The target is the outer-membrane lipoprotein LolB from Burkholderiales: MRWAALLVTVALLSACATPQRAMQPGEELWSGRLAMTVQSDPPQSFSAGFELRGTPEAGELQLTSPLGTSLATVVWLPGSAEMRQGGQVTRRGSLDELTTELSGTPVPVAALFGWLRGRAGDVPGWQADLTRQSEGRITARRTSPAPVAELRVVVQP

The starting design is an 86-residue minibinder: MLSKEEIFEQLLEKFGDEAKKHSINPQFFRLLIGSGMQAMARKAAAEGKKLEEVEMDQLLEDFKEYLQYYIDFADGFNKKFFGLNQ

Folding the sequences together gives this model.
């Protein structure tokens, strides 16, 4: 209880520190919660709050703990991607390489922009279930290559 | 007095099996440790202490509560996502 109360206070202050710039034309902003599961042996998963900003080609994904503290910030541009956590910076040549390091399998973060708008698109290896997109919920599955991966997203206002 | 890096390694060693038991991705668990240490550092600072000055037993107790809170959050998200707690 004491621990949880203190962390909630810190989370609120951290939310106020998020750097917000004026949106550029064509940029989007989405927030909510997400979970990723991979049916490996043993199975692996993660769950986090998120804020997704930008475009498929250039954007930012902030991941937050349930108490609102920062887990990581992922930023990408054409030809580069980096993850920042507590002053540590990891750089890779692509978002796929970086998300593989984070989750054990490539996560198609750029595809989220289309899926969240209700557009399935052509995302190799991934199949999106958008039947509940109007409720702010999407599911995407990658069945090949193994192991099966599933991404679940709930958008919050 | 342990360094922040040594504290991180102690938390990883102590709670790594618990994280695996709950199917938490290993790289994501490292992010959870870092985020938890940030919160513990703020708590320590409110008491006029550096994180490194907090007794390890207290850090272990605090992180255990943080990890349980995450586990509850992840379980609750799945129930809400599938509509089980409507």
């Amino acid at each position: 209880m004491r621990w949880a109360a203190l962390l909630v206070t810190v989370a609120l202050l951290s939310a106020c520190a998020t750097p917000q710039r004026a949106m550029q034309p064509g940029e989007e902003l989405w927030s909510g919660r997400l979970a990723m599961t991979v049916q490996s042996d043993p199975p692996q998963s993660f769950s986090a709050g998120f804020e997704l900003r930008g475009t498929p080609e250039a954007g930012e994904l902030q991941l937050t703990s349930p108490l609102g503290t920062s887990l990581a910030t992922v930023v990408w541009l054409p030809g580069s991607a980096e993850m920042r956590q507590g002053g540590q910076v990891t750089r890779r040549g692509s978002l796929d390489e970086l998300t593989t390091e984070l989750s054990g399998t490539p996560v198609p973060v750029a595809a989220l922009f289309g899926w969240l708008r209700g557009r399935a698109g052509d995302v190799p290896g991934w199949q999106a279930d958008l039947t509940r997109q109007s409720e702010g919920r999407i599911t995407a599955r990658r069945t090949s290559p193994a192991p099966v991966a599933e991404l679940r997203v709930v958008v919050q206002p | 007095m342990l360094s922040k890096e040594e504290i991180f390694e102690q938390l990883l060693e102590k709670f790594g099996d618990e994280a695996k038991k709950h199917s938490i991705n290993p790289q994501f668990f490292r992010l959870l440790i870092g985020s938890g240490m940030q919160a513990m550092a703020r708590k320590a600072a409110a008491e006029g202490k550096k994180l490194e000055e907090v007794e390890m037993d207290q850090l272990l107790e605090d992180f255990k509560e943080y990890l349980q809170y995450y586990i509850d959050f992840a379980d609750g998200f799945n129930k809400k996502f599938f509509g089980l707690n409507q």

The site spans LolB's strands and adjoining loops. A binder loop pairs with the backbone of target Ser45, helix 2 covers target Phe46 and Leu71, and helix 3 runs from target Pro66 and Leu67 toward Arg33, Arg137 and Arg152. Every structure and effect on binding described here comes from computation rather than experiment.

## Position 81

What does aspartate do in place of binder Phe81? It is predicted to strengthen binding. The ring's packing against target Arg152 goes, contact with Val154 stays, and a salt bridge forms with Arg137, a likely source of the gain in this background. This mutant becomes the parent sequence.

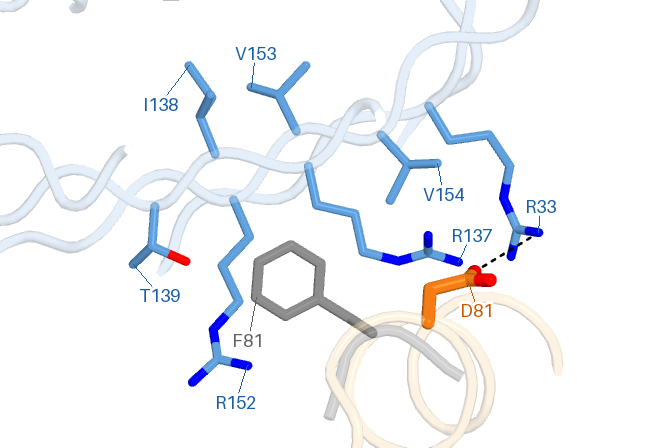
Aspartate (orange) in place of Phe81 (gray), with target residues including Arg137, Arg152 and Val154 in blue. These views use one predicted model apiece and draw its polar contacts as dashes; some don't hold up in repeat predictions, and the text doesn't count them.

## Positions 27, 69, 77 and 81

What follows from aspartate in place of Gln27, histidine in place of Tyr69, isoleucine in place of Phe77 and glutamate in place of Asp81? Predicted affinity hardly moves, so the parent sequence stays. Glu81 bridges to target Arg33 as well as Arg137, but Asp27 loses target Leu102, and Ile77 loses Arg152 and Val154. Gains and losses may cancel.

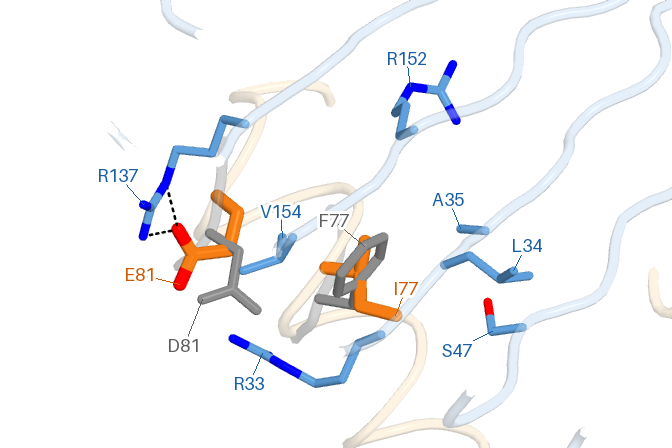
Isoleucine at 77 and glutamate at 81, with target Arg33, Arg137 and Val154.

## Positions 23, 25, 75 and 77

How about asparagine in place of Ser23, serine in place of Asn25, glutamate in place of Asp75 and leucine in place of Phe77? The set is computed to be neutral. Both loop residues keep their backbone pairing with target Ser45, and position 75 still has no steady partner. Leu77 holds target Arg33, Leu34 and Ala35 while releasing Arg152 and Val154.

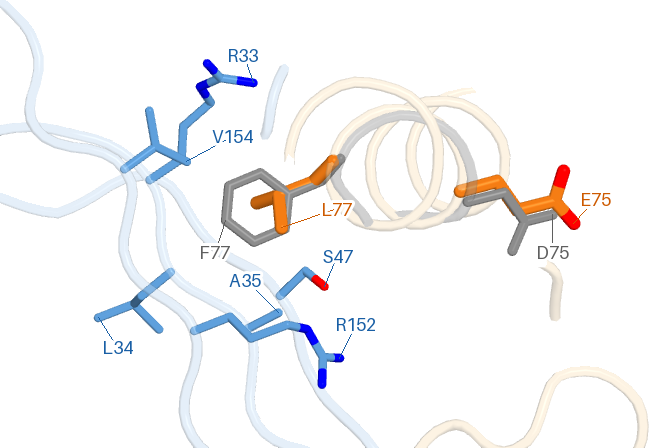
Leucine at 77 and glutamate at 75, with target Arg33, Leu34 and Ala35.

## Position 39

Does tyrosine in place of Ala39 matter? Expected affinity is about the same. Alanine only grazes target Thr69, whereas the ring rests on Leu67, but binder Asn25 and Leu31 each lose some packing, perhaps offsetting this.

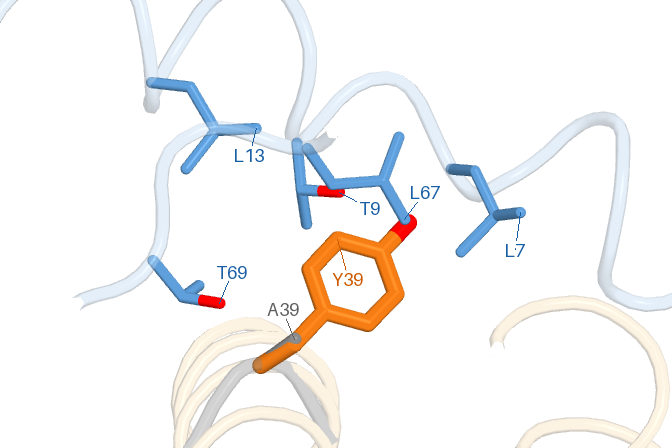
Tyrosine at 39 with target Leu67 and Thr69, the old binder overlaid on the new pose.

## Positions 28 and 73

What happens with tyrosine in place of Phe28 and isoleucine in place of Phe73? The pair is expected to reduce affinity. Tyr28 adds a hydrogen bond to the backbone of target Ser47 but leaves Ala48. Ile73 keeps target Pro66 while losing Arg33 and Ser47. Reduced packing probably outweighs the new bond, though either mutation could be responsible.

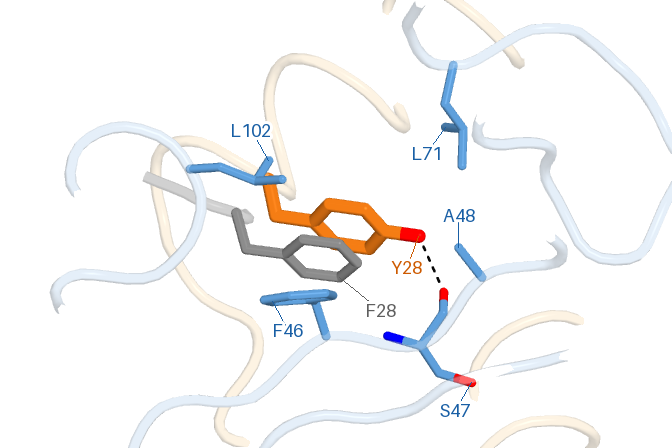
Tyrosine at 28, with target Phe46, Ser47 and Leu71.

## Position 20

And glycine in place of Lys20? Predicted binding is essentially unchanged. The lysine merely brushes target Pro42, so removing its side chain takes little from the interface.

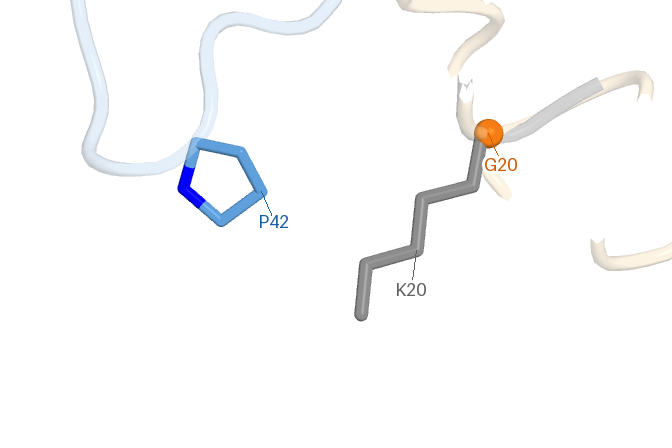
Glycine at 20, with target Pro42.

## Position 34

What comes of asparagine in place of Gly34? This mutation is computed to be neutral. Asparagine packs and hydrogen-bonds with target Gln85, which glycine scarcely reaches. Meanwhile binder Leu31 and Leu32 lose target Ala72 and Leu71, respectively, which may cancel the benefit.

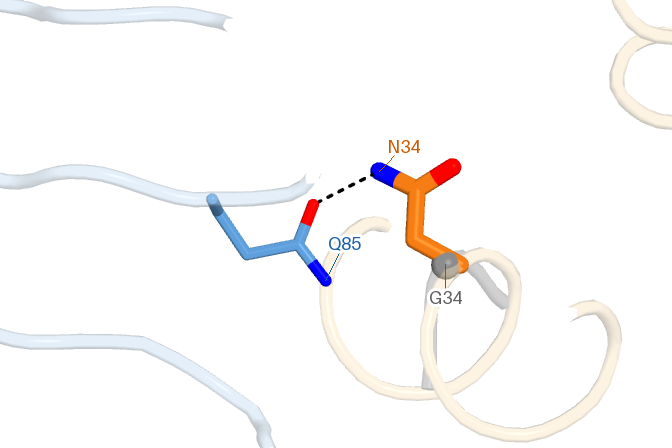
Asparagine at 34, with target Gln85.

## Positions 23, 24, 25 and 34

How does a mutant fare with isoleucine in place of Ser23, tyrosine in place of Ile24, and threonine in place of both Asn25 and Gly34? It is predicted to weaken binding greatly. Ile23 retains backbone pairing with target Ser45, but Thr25 loses its own, along with the hydrogen bond to Gln44. Positions 24 and 34 remain marginal. The β-branched residues may distort the loop, although no mutation is tested alone.

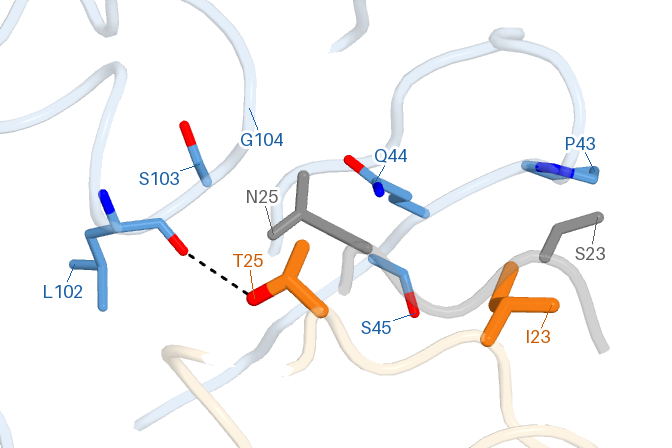
Threonine at 25 and isoleucine at 23, with target Gln44, Ser45 and Ser103.

## Positions 66 and 81

What about phenylalanine in place of Tyr66 with glutamate in place of Asp81? Together they are expected to enhance affinity, and this mutant becomes the parent sequence. Phe66 lies against target Ser65 and Leu67 just as tyrosine does. Glu81 keeps the salt bridge to target Arg137, while its backbone hydrogen bond moves to Arg132. Such similar contacts leave the gain largely unexplained.

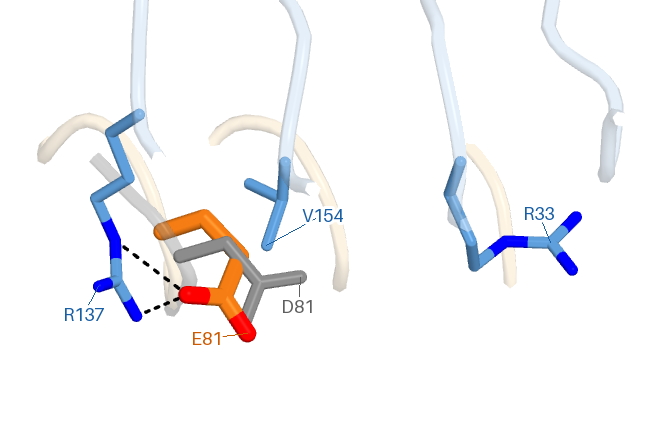
Glutamate at 81, with target Arg33, Arg137 and Val154.

## Positions 28 and 31

What if the ring moves along helix 2, with valine in place of Phe28 and phenylalanine in place of Leu31? The exchange is computed to be unfavorable. Val28 touches target Phe46 but no longer Leu71. Phe31 picks up target Leu71, Ala72 and Met83, yet loses the backbone hydrogen bond to Gln85. The new packing apparently does not repay these losses.

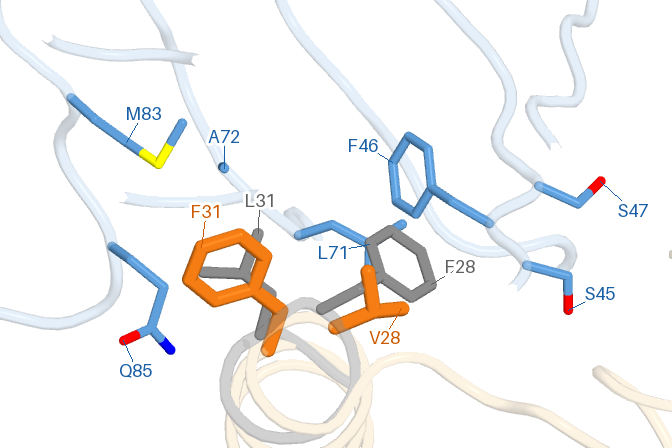
Phenylalanine at 31 and valine at 28, with target Phe46, Leu71 and Gln85.

## Positions 32 and 77

How do phenylalanine in place of Leu32 and tyrosine in place of Phe77 perform? They are predicted to weaken binding. Position 32 still meets target Leu71, and Tyr77 adds hydrogen bonds to the backbones of target Arg33 and Arg152. However, binder Ser35 and Gln38 lose hydrogen bonds to target Thr69 and Ser70, possibly because the added bulk shifts helix 2.

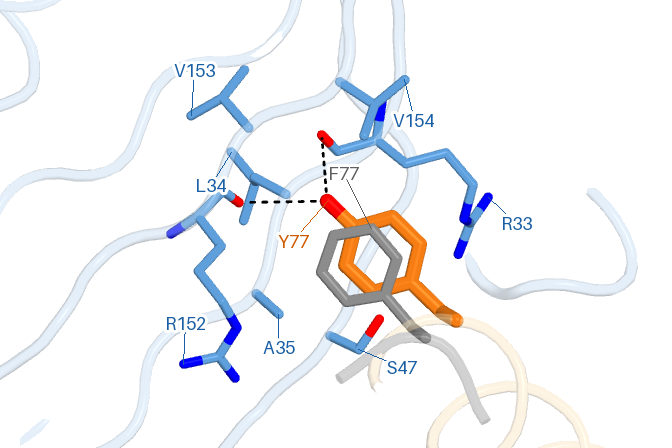
Tyrosine at 77, with target Arg33, Ala35 and Arg152.

## Positions 38, 39, 55 and 77

What results from methionine in place of Gln38, tyrosine in place of Ala39, serine in place of Glu55 and isoleucine in place of Phe77? The combination is computed to be favorable, and all four enter the parent sequence. Met38 trades a hydrogen bond to target Ser70 for packing on Thr69 and Gln85, and Tyr39 reaches target Leu67. Position 55 has no lasting contact either way.

Ile77 gives up target Val154, while binder Phe73 gains target Ser47 and Ala48, and binder Glu81 bridges to Arg33. Fuller coverage of the target loop may help, but Tyr39 alone is neutral in an earlier parent sequence, so the credit belongs to the set.

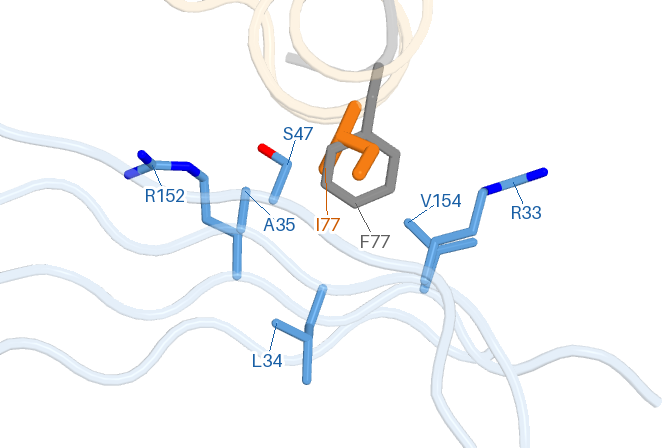
Isoleucine at 77, with target Arg33, Leu34 and Ala35.

## Position 81 revisited

What does phenylalanine do in place of Glu81? Little change in affinity is predicted, and glutamate stays. Salt bridges to target Arg33 and Arg137 give way to packing against Arg137, with Val154 still in contact. The advantage of an acid here thus seems to depend on the surrounding sequence.

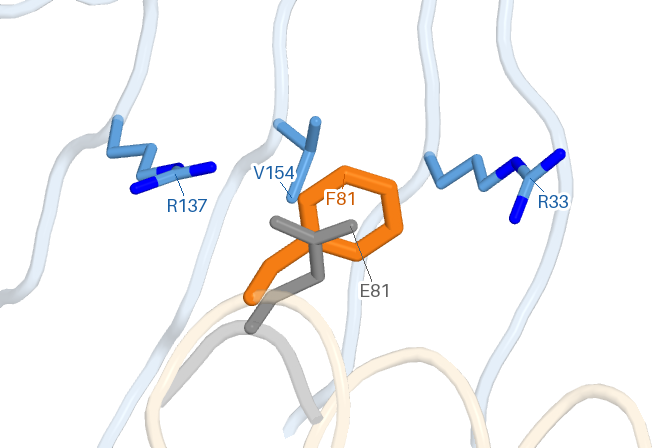
Phenylalanine at 81, with target Arg33, Arg137 and Val154.

## Positions 30, 38, 39 and 82

Where do threonine in place of Arg30, tyrosine in place of Met38, phenylalanine in place of Tyr39 and glutamate in place of Phe82 lead? They are expected to reduce affinity sharply. Phe82 nestles among target Arg137, Ile138, Arg152, Val153 and Val154, whereas glutamate finds no stable partner despite the arginines. Position 30 stays peripheral, Tyr38 loses target Gln85, and Phe39 keeps Leu67. The missing ring at 82 is the likeliest cause, though it is not isolated.

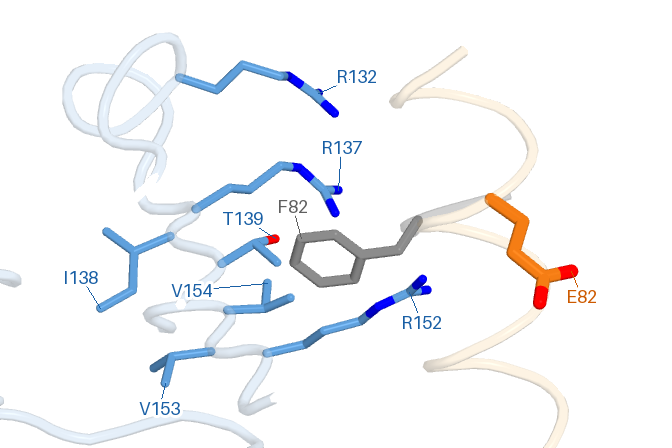
Glutamate at 82, with target Arg137, Ile138, Arg152 and Val154.

## Position 69

Does lysine in place of Tyr69 change anything? Computed binding stays about level. Both side chains lean on target Leu67, suggesting that lysine's hydrocarbon stem can stand in for the ring.

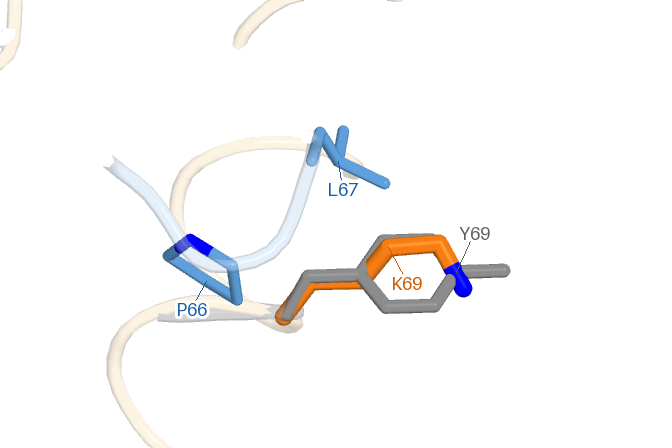
Lysine at 69, with target Pro66 and Leu67.

## Positions 28 and 35

What of valine in place of Phe28 alongside isoleucine in place of Ser35? This mutant is predicted to weaken binding severely. Val28 again falls short of target Leu71. Ile35 packs against target Thr69 and Leu71, but serine's hydrogen bonds to Thr69 and Ser70 vanish. Helix 2 probably suffers from losing nonpolar and polar anchors together.

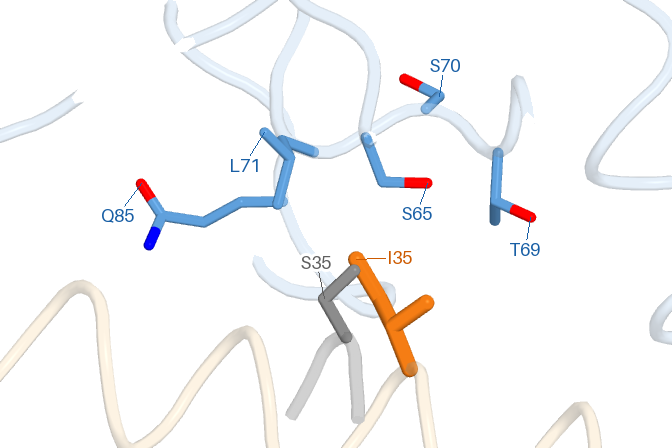
Isoleucine at 35, with target Thr69, Ser70 and Leu71.

## Positions 22, 42, 73 and 74

What is the effect of leucine in place of both His22 and Arg42, isoleucine in place of Phe73 and serine in place of Ala74? It is computed to be strongly unfavorable. Ile73 loses target Ser47 and Ala48, and Leu42 largely withdraws from target Thr69. Position 22 remains marginal. Ser74 gains a hydrogen bond to target Ser47, apparently too little to offset the lost packing.

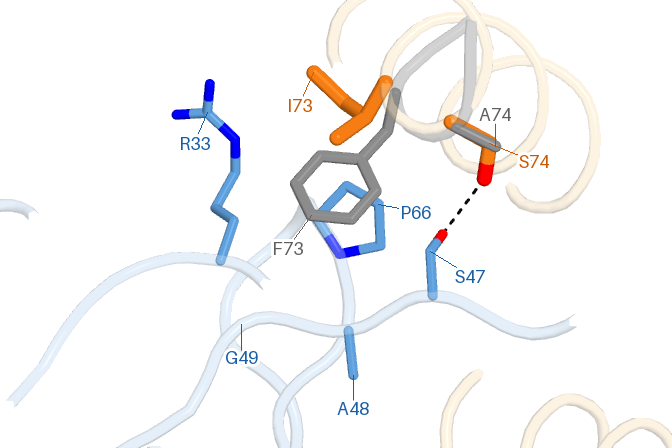
Isoleucine at 73 and serine at 74, with target Arg33, Ser47, Ala48 and Pro66.

## The resulting design

The best design carries Met38, Tyr39, Ser55, Phe66, Ile77 and Glu81, and is predicted to bind far more strongly than the start: MLSKEEIFEQLLEKFGDEAKKHSINPQFFRLLIGSGMMYMARKAAAEGKKLEEVSMDQLLEDFKEFLQYYIDFADGINKKEFGLNQ

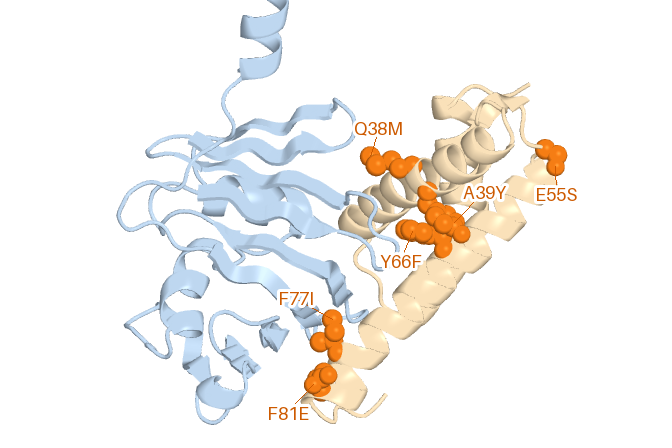
The final complex, with LolB pale blue, the binder pale orange and side chains differing from the start as orange spheres.

What, then, does LolB want from a binder? The predictions favor phenylalanine at binder position 28 against target Phe46 and Leu71, at 73 over Ser47 and Ala48, and at 82 beside Ile138 and Val154. They also favor small polar residues at binder positions 23 and 25, preserving backbone pairing with target Ser45, and serine at 35, bonding to target Thr69 and Ser70. These preferences are inferred from combined mutations.

Binder Met38, Tyr39 and Phe66 suit the target loop around Leu67 and Thr69. An aliphatic side chain suffices at binder position 77, and 81 accepts glutamate or phenylalanine in the final background. The predictions argue against replacing the anchoring rings, putting β-branched residues at 23, 25 and 35, or giving up established packing for an extra hydrogen bond.